The binder covers a patch made of loops on a ChrR-like cupin domain-containing protein from Sphingomonadaceae. The surface mixes prolines, glycines and aliphatic side chains with exposed backbone and a few polar or acidic groups. The binder is a 71-residue minibinder with three helices, the first two of which lie against this patch.

Target sequence: MMKELEKTLHVHSEEIPYIPAAPGMEIRILHARVKDDFYVTQLRAQPGCVSGLHKHPINKGTGGFTLRGAWGHDHQYLYRPGTYIFETPGVVHQFLNGPEETEVVFFGDLVAEFVDPETLQVIGVVDGPAVINRYLQYCEEKGVSARFLNDS

Starting binder: MKYSPEEKAILAKAHIALLKLYVKQKKDDKKAYELMGFILEVLKKAGYTEEEVEEQAKKMKEAIEKAIKER

Modelled complex:
Amino acid sequence: MMKELEKTLHVHSEEIPYIPAAPGMEIRILHARVKDDFYVTQLRAQPGCVSGLHKHPINKGTGGFTLRGAWGHDHQYLYRPGTYIFETPGVVHQFLNGPEETEVVFFGDLVAEFVDPETLQVIGVVDGPAVINRYLQYCEEKGVSARFLNDS
Amino acid sequence: MKYSPEEKAILAKAHIALLKLYVKQKKDDKKAYELMGFILEVLKKAGYTEEEVEEQAKKMKEAIEKAIKER
Repeated sequence: MMKELEKTLHVHSEEIPYIPAAPGMEIRILHARVKDDFYVTQLRAQPGCVSGLHKHPINKGTGGFTLRGAWGHDHQYLYRPGTYIFETPGVVHQFLNGPEETEVVFFGDLVAEFVDPETLQVIGVVDGPAVINRYLQYCEEKGVSARFLNDS
Repeated sequence: MKYSPEEKAILAKAHIALLKLYVKQKKDDKKAYELMGFILEVLKKAGYTEEEVEEQAKKMKEAIEKAIKER
């Protein structure tokens, strides 16, 4: 790490394997800065996939940028390639994929509070460290190299 | 690309949860029905058979109607 602080870090996303996250959804980590609670991930989604209902805590910030395909928080506005979004804290929503394979870069703290669809009570929390641990565990189990930038 | 039966069951719950959000929390029944139509069209692209799409449509309509009554 000492010498890496003197130059720009880089990795080509194609060198980093995707892991399954949910039906039709795969994720890979590009960069983890645990000390700064800052993470960069890439999501690949197939038609028909929808994430669990979740919200972001008021004091957190997660952004996204669509690389290809289209997705949204509802059907009325799909985020086509080149769309930047900021996940408004406190709003309950889902990732809803459109009719094509979609890829999105997400960045920030990545904290998500999952809610019960009947009560809207928080039933689970996923954060950057949890995403990292799941990713590393999967890579170890499959015998593949986790290639993301880690300057924690 | 094909979802397994287990994956389709998980997705069905997620789809219905989104519809319920609009009915129960956002109080927007029209948007819930529009969203159902969108999801069903996307499922055709995801390789669901005509019979599977019709089954999902029935479940979604019942979930919306139930959510409206409970409101």

All structures and binding effects described here come from computation, not from experiment. Each variant is built on the current lead, initially the starting binder, and compared with it. Mutations always refer to the binder.

Y3Q is predicted to be very harmful. In the binder's N-terminal loop, Tyr3 rests against target Gly24 and hydrogen-bonds to the backbone of Pro47. With glutamine, no reliable bound arrangement emerges. Glutamine can form hydrogen bonds too, so the ring's reach and flat surface probably matter. Tyr3 stays.

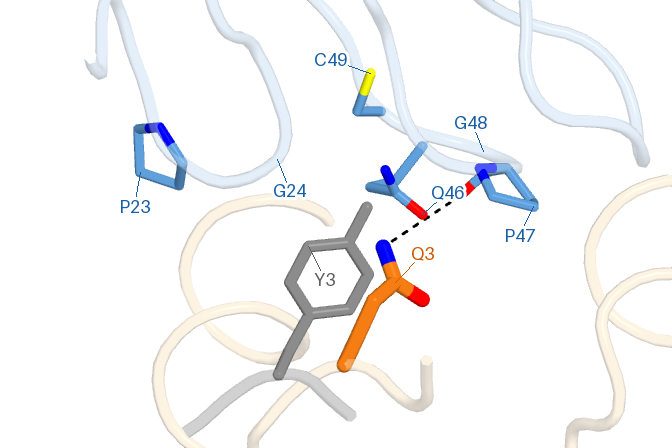
Y3Q near target Gly24 and Pro47, with the old side chain in gray, the new one in orange and target residues in blue. Each close-up shows one of several predicted models, with close polar atoms joined by dashes; the text counts only contacts that most of the models share.

L11P/L18M/V42S comes out far behind in the prediction. In the current lead, helix 1 places Leu11 on target Pro23 and Cys49 and Leu18 on Gln94, while Val42 of helix 2 meets Pro47 and Gly98. The variant cannot be placed on the target with confidence. Proline may disturb the helix and serine gives up nonpolar surface, but the effects cannot be separated.

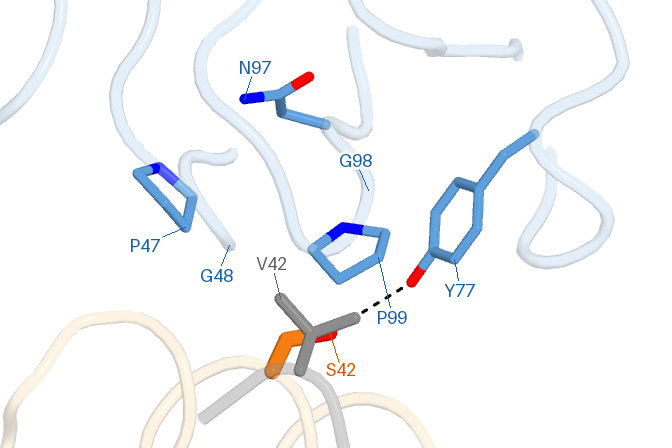
V42S beside target Pro47, Gly98 and Pro99.

E7L/L21I/L35W is expected to reduce affinity sharply. The original Glu7 and Leu21 in helix 1 and Leu35 in helix 2 touch target Pro23, Val92 and His75, respectively. The replacements are all hydrophobic, yet the modelled complex becomes too uncertain to show which is responsible.

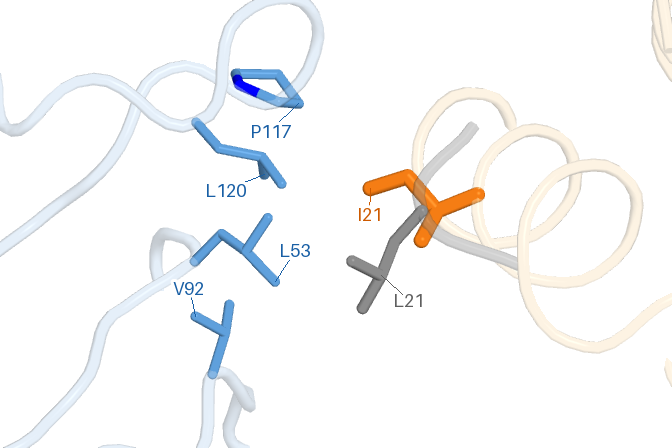
L21I with target Leu53, Val92, Pro117 and Leu120.

E7W alone is predicted to diminish binding greatly. Glu7 lies against target Pro23, and although aromatic rings often stack well on proline, tryptophan yields no dependable complex. The contacts do not explain why, and Glu7 is retained.

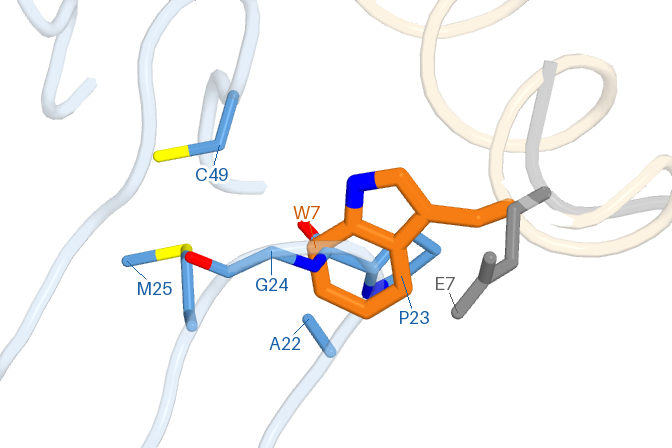
E7W near target Pro23 and Gly24, with the variant laid onto the earlier design's pose.

A14N is predicted to be helpful. Ala14, in the middle of helix 1, touches target Val50 and uses its backbone to hydrogen-bond with Gln94. Asparagine keeps these interactions, reaches Ser51 and adds a hydrogen bond to the Val50 backbone. Its short amide seems well suited to the exposed main chain of this loop. Although binder Ala17 loses target Leu53 and binder Val42 loses Pro47, the variant becomes the current lead.

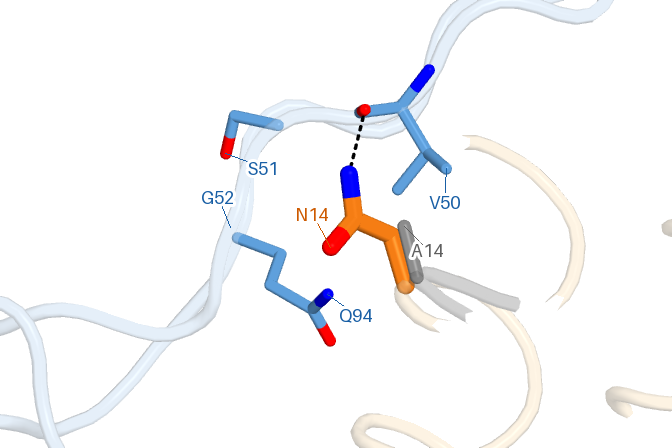
A14N among target Val50, Ser51, Gly52 and Gln94.

With L21Y, the design comes out ahead in the prediction. Further along helix 1, Leu21 reaches only target Val92, whereas tyrosine spans Leu53, Val92 and Leu120. The broader ring probably covers this hydrophobic cluster more fully, outweighing the loss of hydrogen bonds from binder Leu18 to target Gln94 and from binder Lys31 to Gln76. Tyr21 joins Asn14 in the current lead.

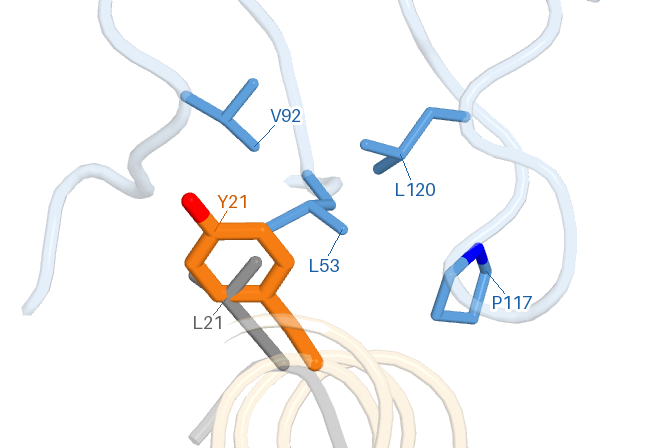
L21Y facing target Leu53, Val92 and Leu120.

K2I is predicted to be harmless, with no real gain. Lys2 in the N-terminal loop has no lasting contact with the target, while isoleucine leans on target Gln46. A nonpolar touch on a polar side chain apparently adds little, and the mutation is not kept.

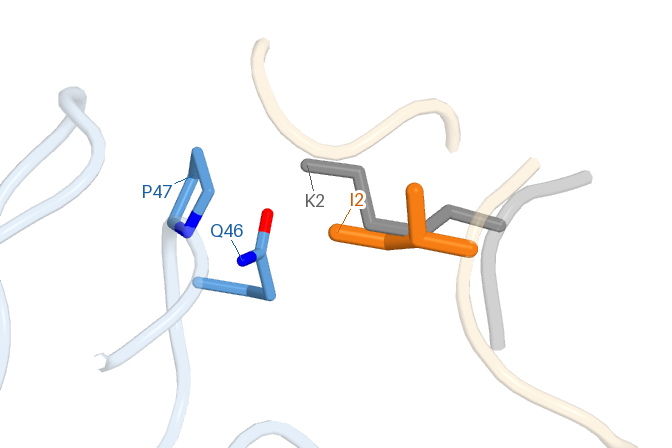
K2I next to target Gln46 and Pro47.

L11Q leaves the expected affinity about the same. In helix 1, glutamine keeps the leucine's contact with target Cys49, trades Pro23 for Val50 and hydrogen-bonds to the Val50 backbone. Elsewhere, binder Leu18 gains target Leu96 as binder Phe38 loses it. The gains and losses may simply cancel, and Leu11 remains.

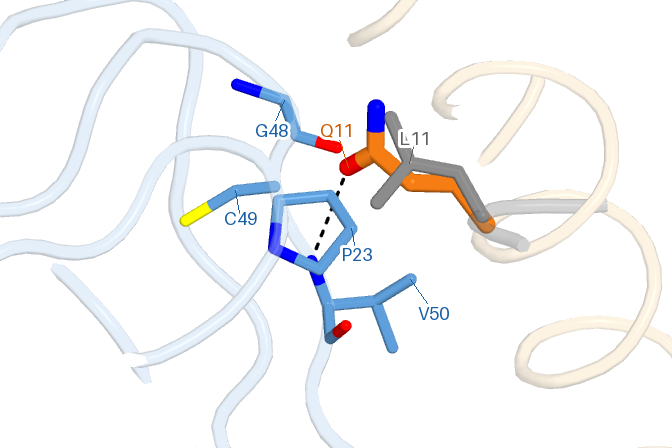
L11Q with target Pro23, Cys49 and Val50.

Q25R comes out level in the prediction. At the end of helix 1, Gln25 touches target Leu120 and hydrogen-bonds to the backbone of Pro117 and Glu118. Arginine keeps only the Leu120 contact and forms no salt bridge with Glu118, suggesting that those hydrogen bonds are dispensable. The current lead is unchanged.

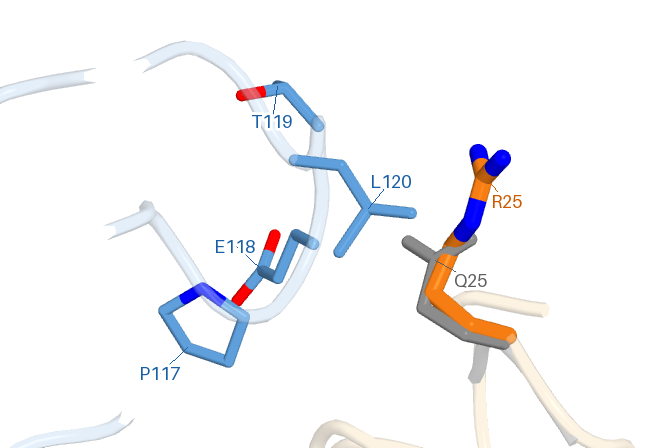
Q25R beside target Pro117, Glu118 and Leu120.

Q25R/V42I/Y48F is expected to enhance affinity. Arg25 again gives up the backbone hydrogen bonds, but now lies against target Glu118 as well as Leu120. In helix 2, Val42 meets target Gly98 and Pro99, while the larger isoleucine meets Gly98 and the nonpolar Leu96. In the following loop, Phe48 just grazes target Pro47, where tyrosine has no steady contact. Binder Tyr21 also gains target Pro117, and binder Tyr22 hydrogen-bonds to Asp74 as Lys31 loses its salt bridge there.

Since Q25R alone makes no difference, the benefit probably involves Ile42, Phe48 or the combination. All three mutations enter the current lead.

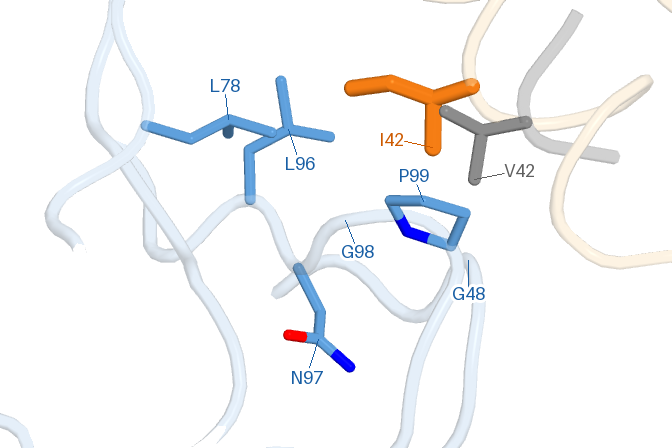
V42I near target Leu96, Gly98 and Pro99.

Y3L/F38E/L43Q is predicted to diminish binding severely. In the current lead, Tyr3 covers target Gly24 and Cys49 and hydrogen-bonds to the backbone of Pro47 and Cys49. In helix 2, Phe38 sits on target Gln76, Leu78 and Leu96, while Leu43 only brushes Gly48. The variant has no trustworthy placement. Removing the Tyr3 hydroxyl and bringing a charge to the target's leucines are both plausible causes.

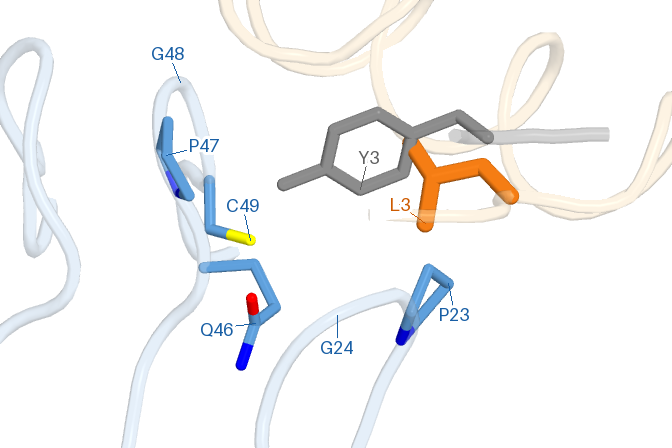
Y3L with target Gly24, Pro47 and Cys49.

The prediction puts L11P/N14E/F38H far behind. Pro11 loses the leucine's hold on target Cys49 and Val50. Glu14 still touches Val50 and Ser51, but lacks the asparagine's contact with Gly52 and the hydrogen bonds to Val50 and Gln94. His38 meets target His75 in place of Gln76, Leu78 and Leu96. Both interface helices lose contacts, so no single mutation can be blamed.

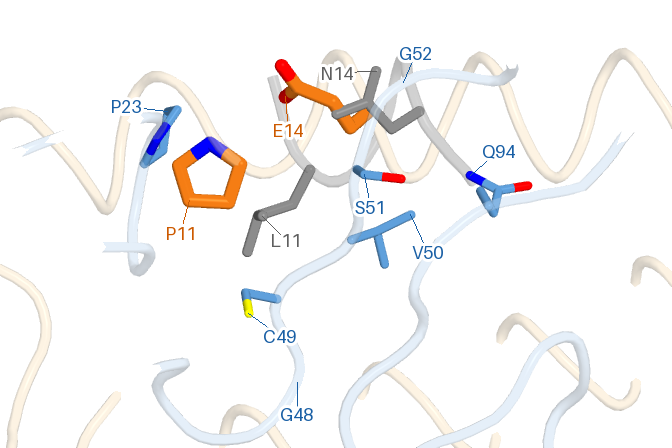
N14E and L11P along target Cys49, Val50 and Ser51.

N14Q/K20A/Y21F, all in helix 1, is predicted to be strongly harmful. Gln14 touches target Val50 and Gly52, but the hydrogen bonds to Val50 and Gln94 disappear, perhaps because the longer side chain fits this loop poorly. Ala20 gives up the lysine's contact with target Pro117. Phe21 retains Leu53, Val92 and Leu120 but also loses Pro117. Any of these changes could contribute.

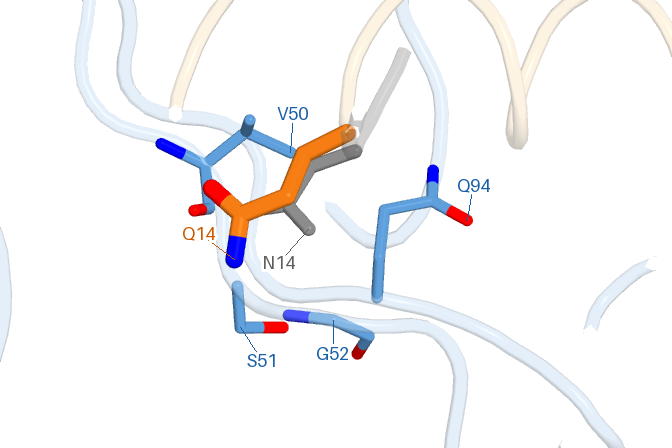
N14Q against target Val50, Gly52 and Gln94.

L43W/A46H/E70Q is expected to reduce affinity. In helix 2, Trp43 turns a glancing contact with target Gly48 into packing and a hydrogen bond to its backbone. His46 keeps the alanine's contact with target Pro47 and hydrogen-bonds to the Pro99 backbone instead of packing on that residue. In helix 3, Gln70 removes a negative charge near target Glu118.

These changes look attractive locally, but binder His15, Leu18 and Tyr21 lose target Val50, Asp74 and Pro117, respectively. The larger side chains may shift how helix 1 sits. The variant is set aside.

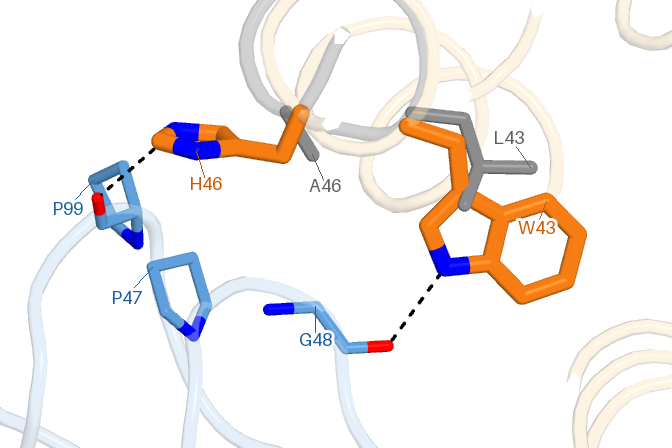
A46H and L43W by target Pro47, Gly48 and Pro99, with the old binder laid onto the new pose.

Y3N/R25L/E34S falls far behind in the prediction. Asn3 scarcely reaches target Gly24 and makes none of the tyrosine's hydrogen bonds. Leu25 keeps target Leu120 but loses Glu118, and Ser34 in helix 2 drops the glutamate's hydrogen bond to target Gln76. The result fits the earlier losses on replacing Tyr3, though its share here is not isolated.

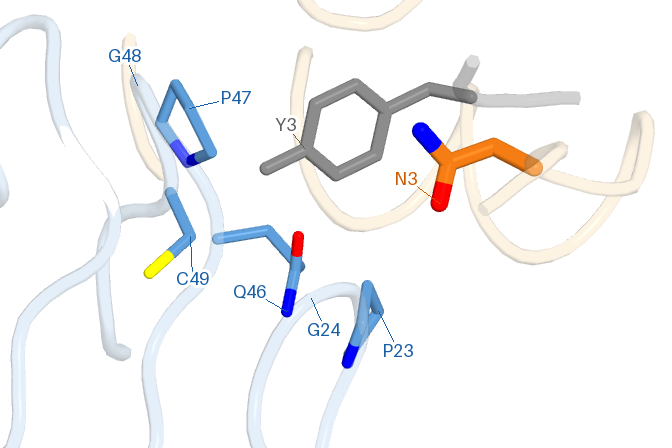
Y3N near target Gly24, Pro47 and Cys49.

E70K is predicted to be harmless but no improvement. Glu70 in helix 3 lies near target Glu118, so reversing its charge could relieve repulsion. Lysine, however, finds no steady partner, and binder Met1 loses target Pro47. This charge pairing seems to matter little, and Glu70 stays.

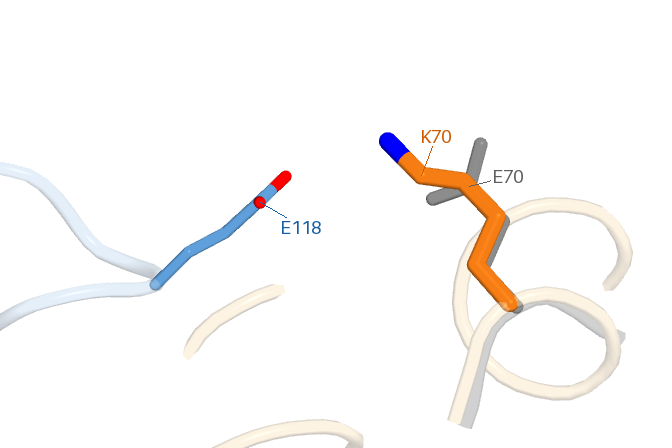
E70K and target Glu118.

The best design overall carries A14N/L21Y/Q25R/V42I/Y48F. It comes out far ahead of the starting binder in the prediction, and its interface is modelled with confidence.

Final binder: MKYSPEEKAILAKNHIALLKYYVKRKKDDKKAYELMGFILEILKKAGFTEEEVEEQAKKMKEAIEKAIKER

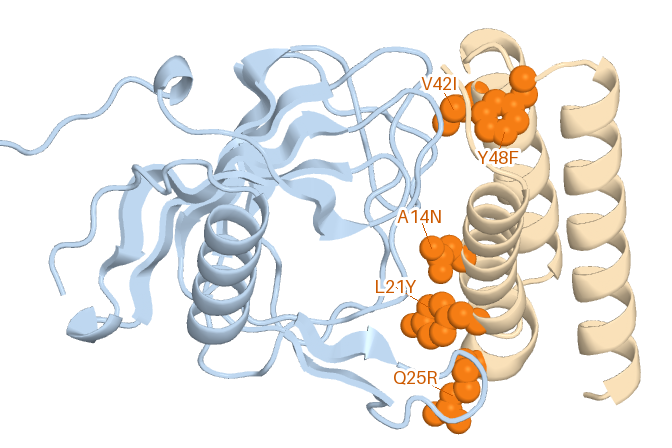
The whole final complex, with the target in pale blue, the binder in pale orange and side chains that differ from the start as orange spheres.

The predictions favor a binder that pairs polar groups with the target's exposed backbone and covers its nonpolar clusters. Single mutations give the firmest evidence. They support tyrosine at binder position 3 for the target loop around Pro47 and Cys49, the short amide of asparagine at 14 for the Val50 backbone, and the broad ring of tyrosine at 21 over Leu53, Val92 and Leu120. Combined variants also point, less certainly, to hydrophobic side chains in helix 2, with Phe38 on target Leu78 and Leu96 and Ile42 on Leu96 and Gly98.

The predictions argue against replacing binder Tyr3 or putting tryptophan at 7. Proline at 11, longer side chains at 14, polar residues at 38 and extra bulk at 43 and 46 are also suspect, though each appears only alongside other mutations. The single changes tried at binder positions 2, 11, 25 and 70 leave predicted binding much the same, so an extra contact or a relieved charge clash is not in itself enough to improve a design.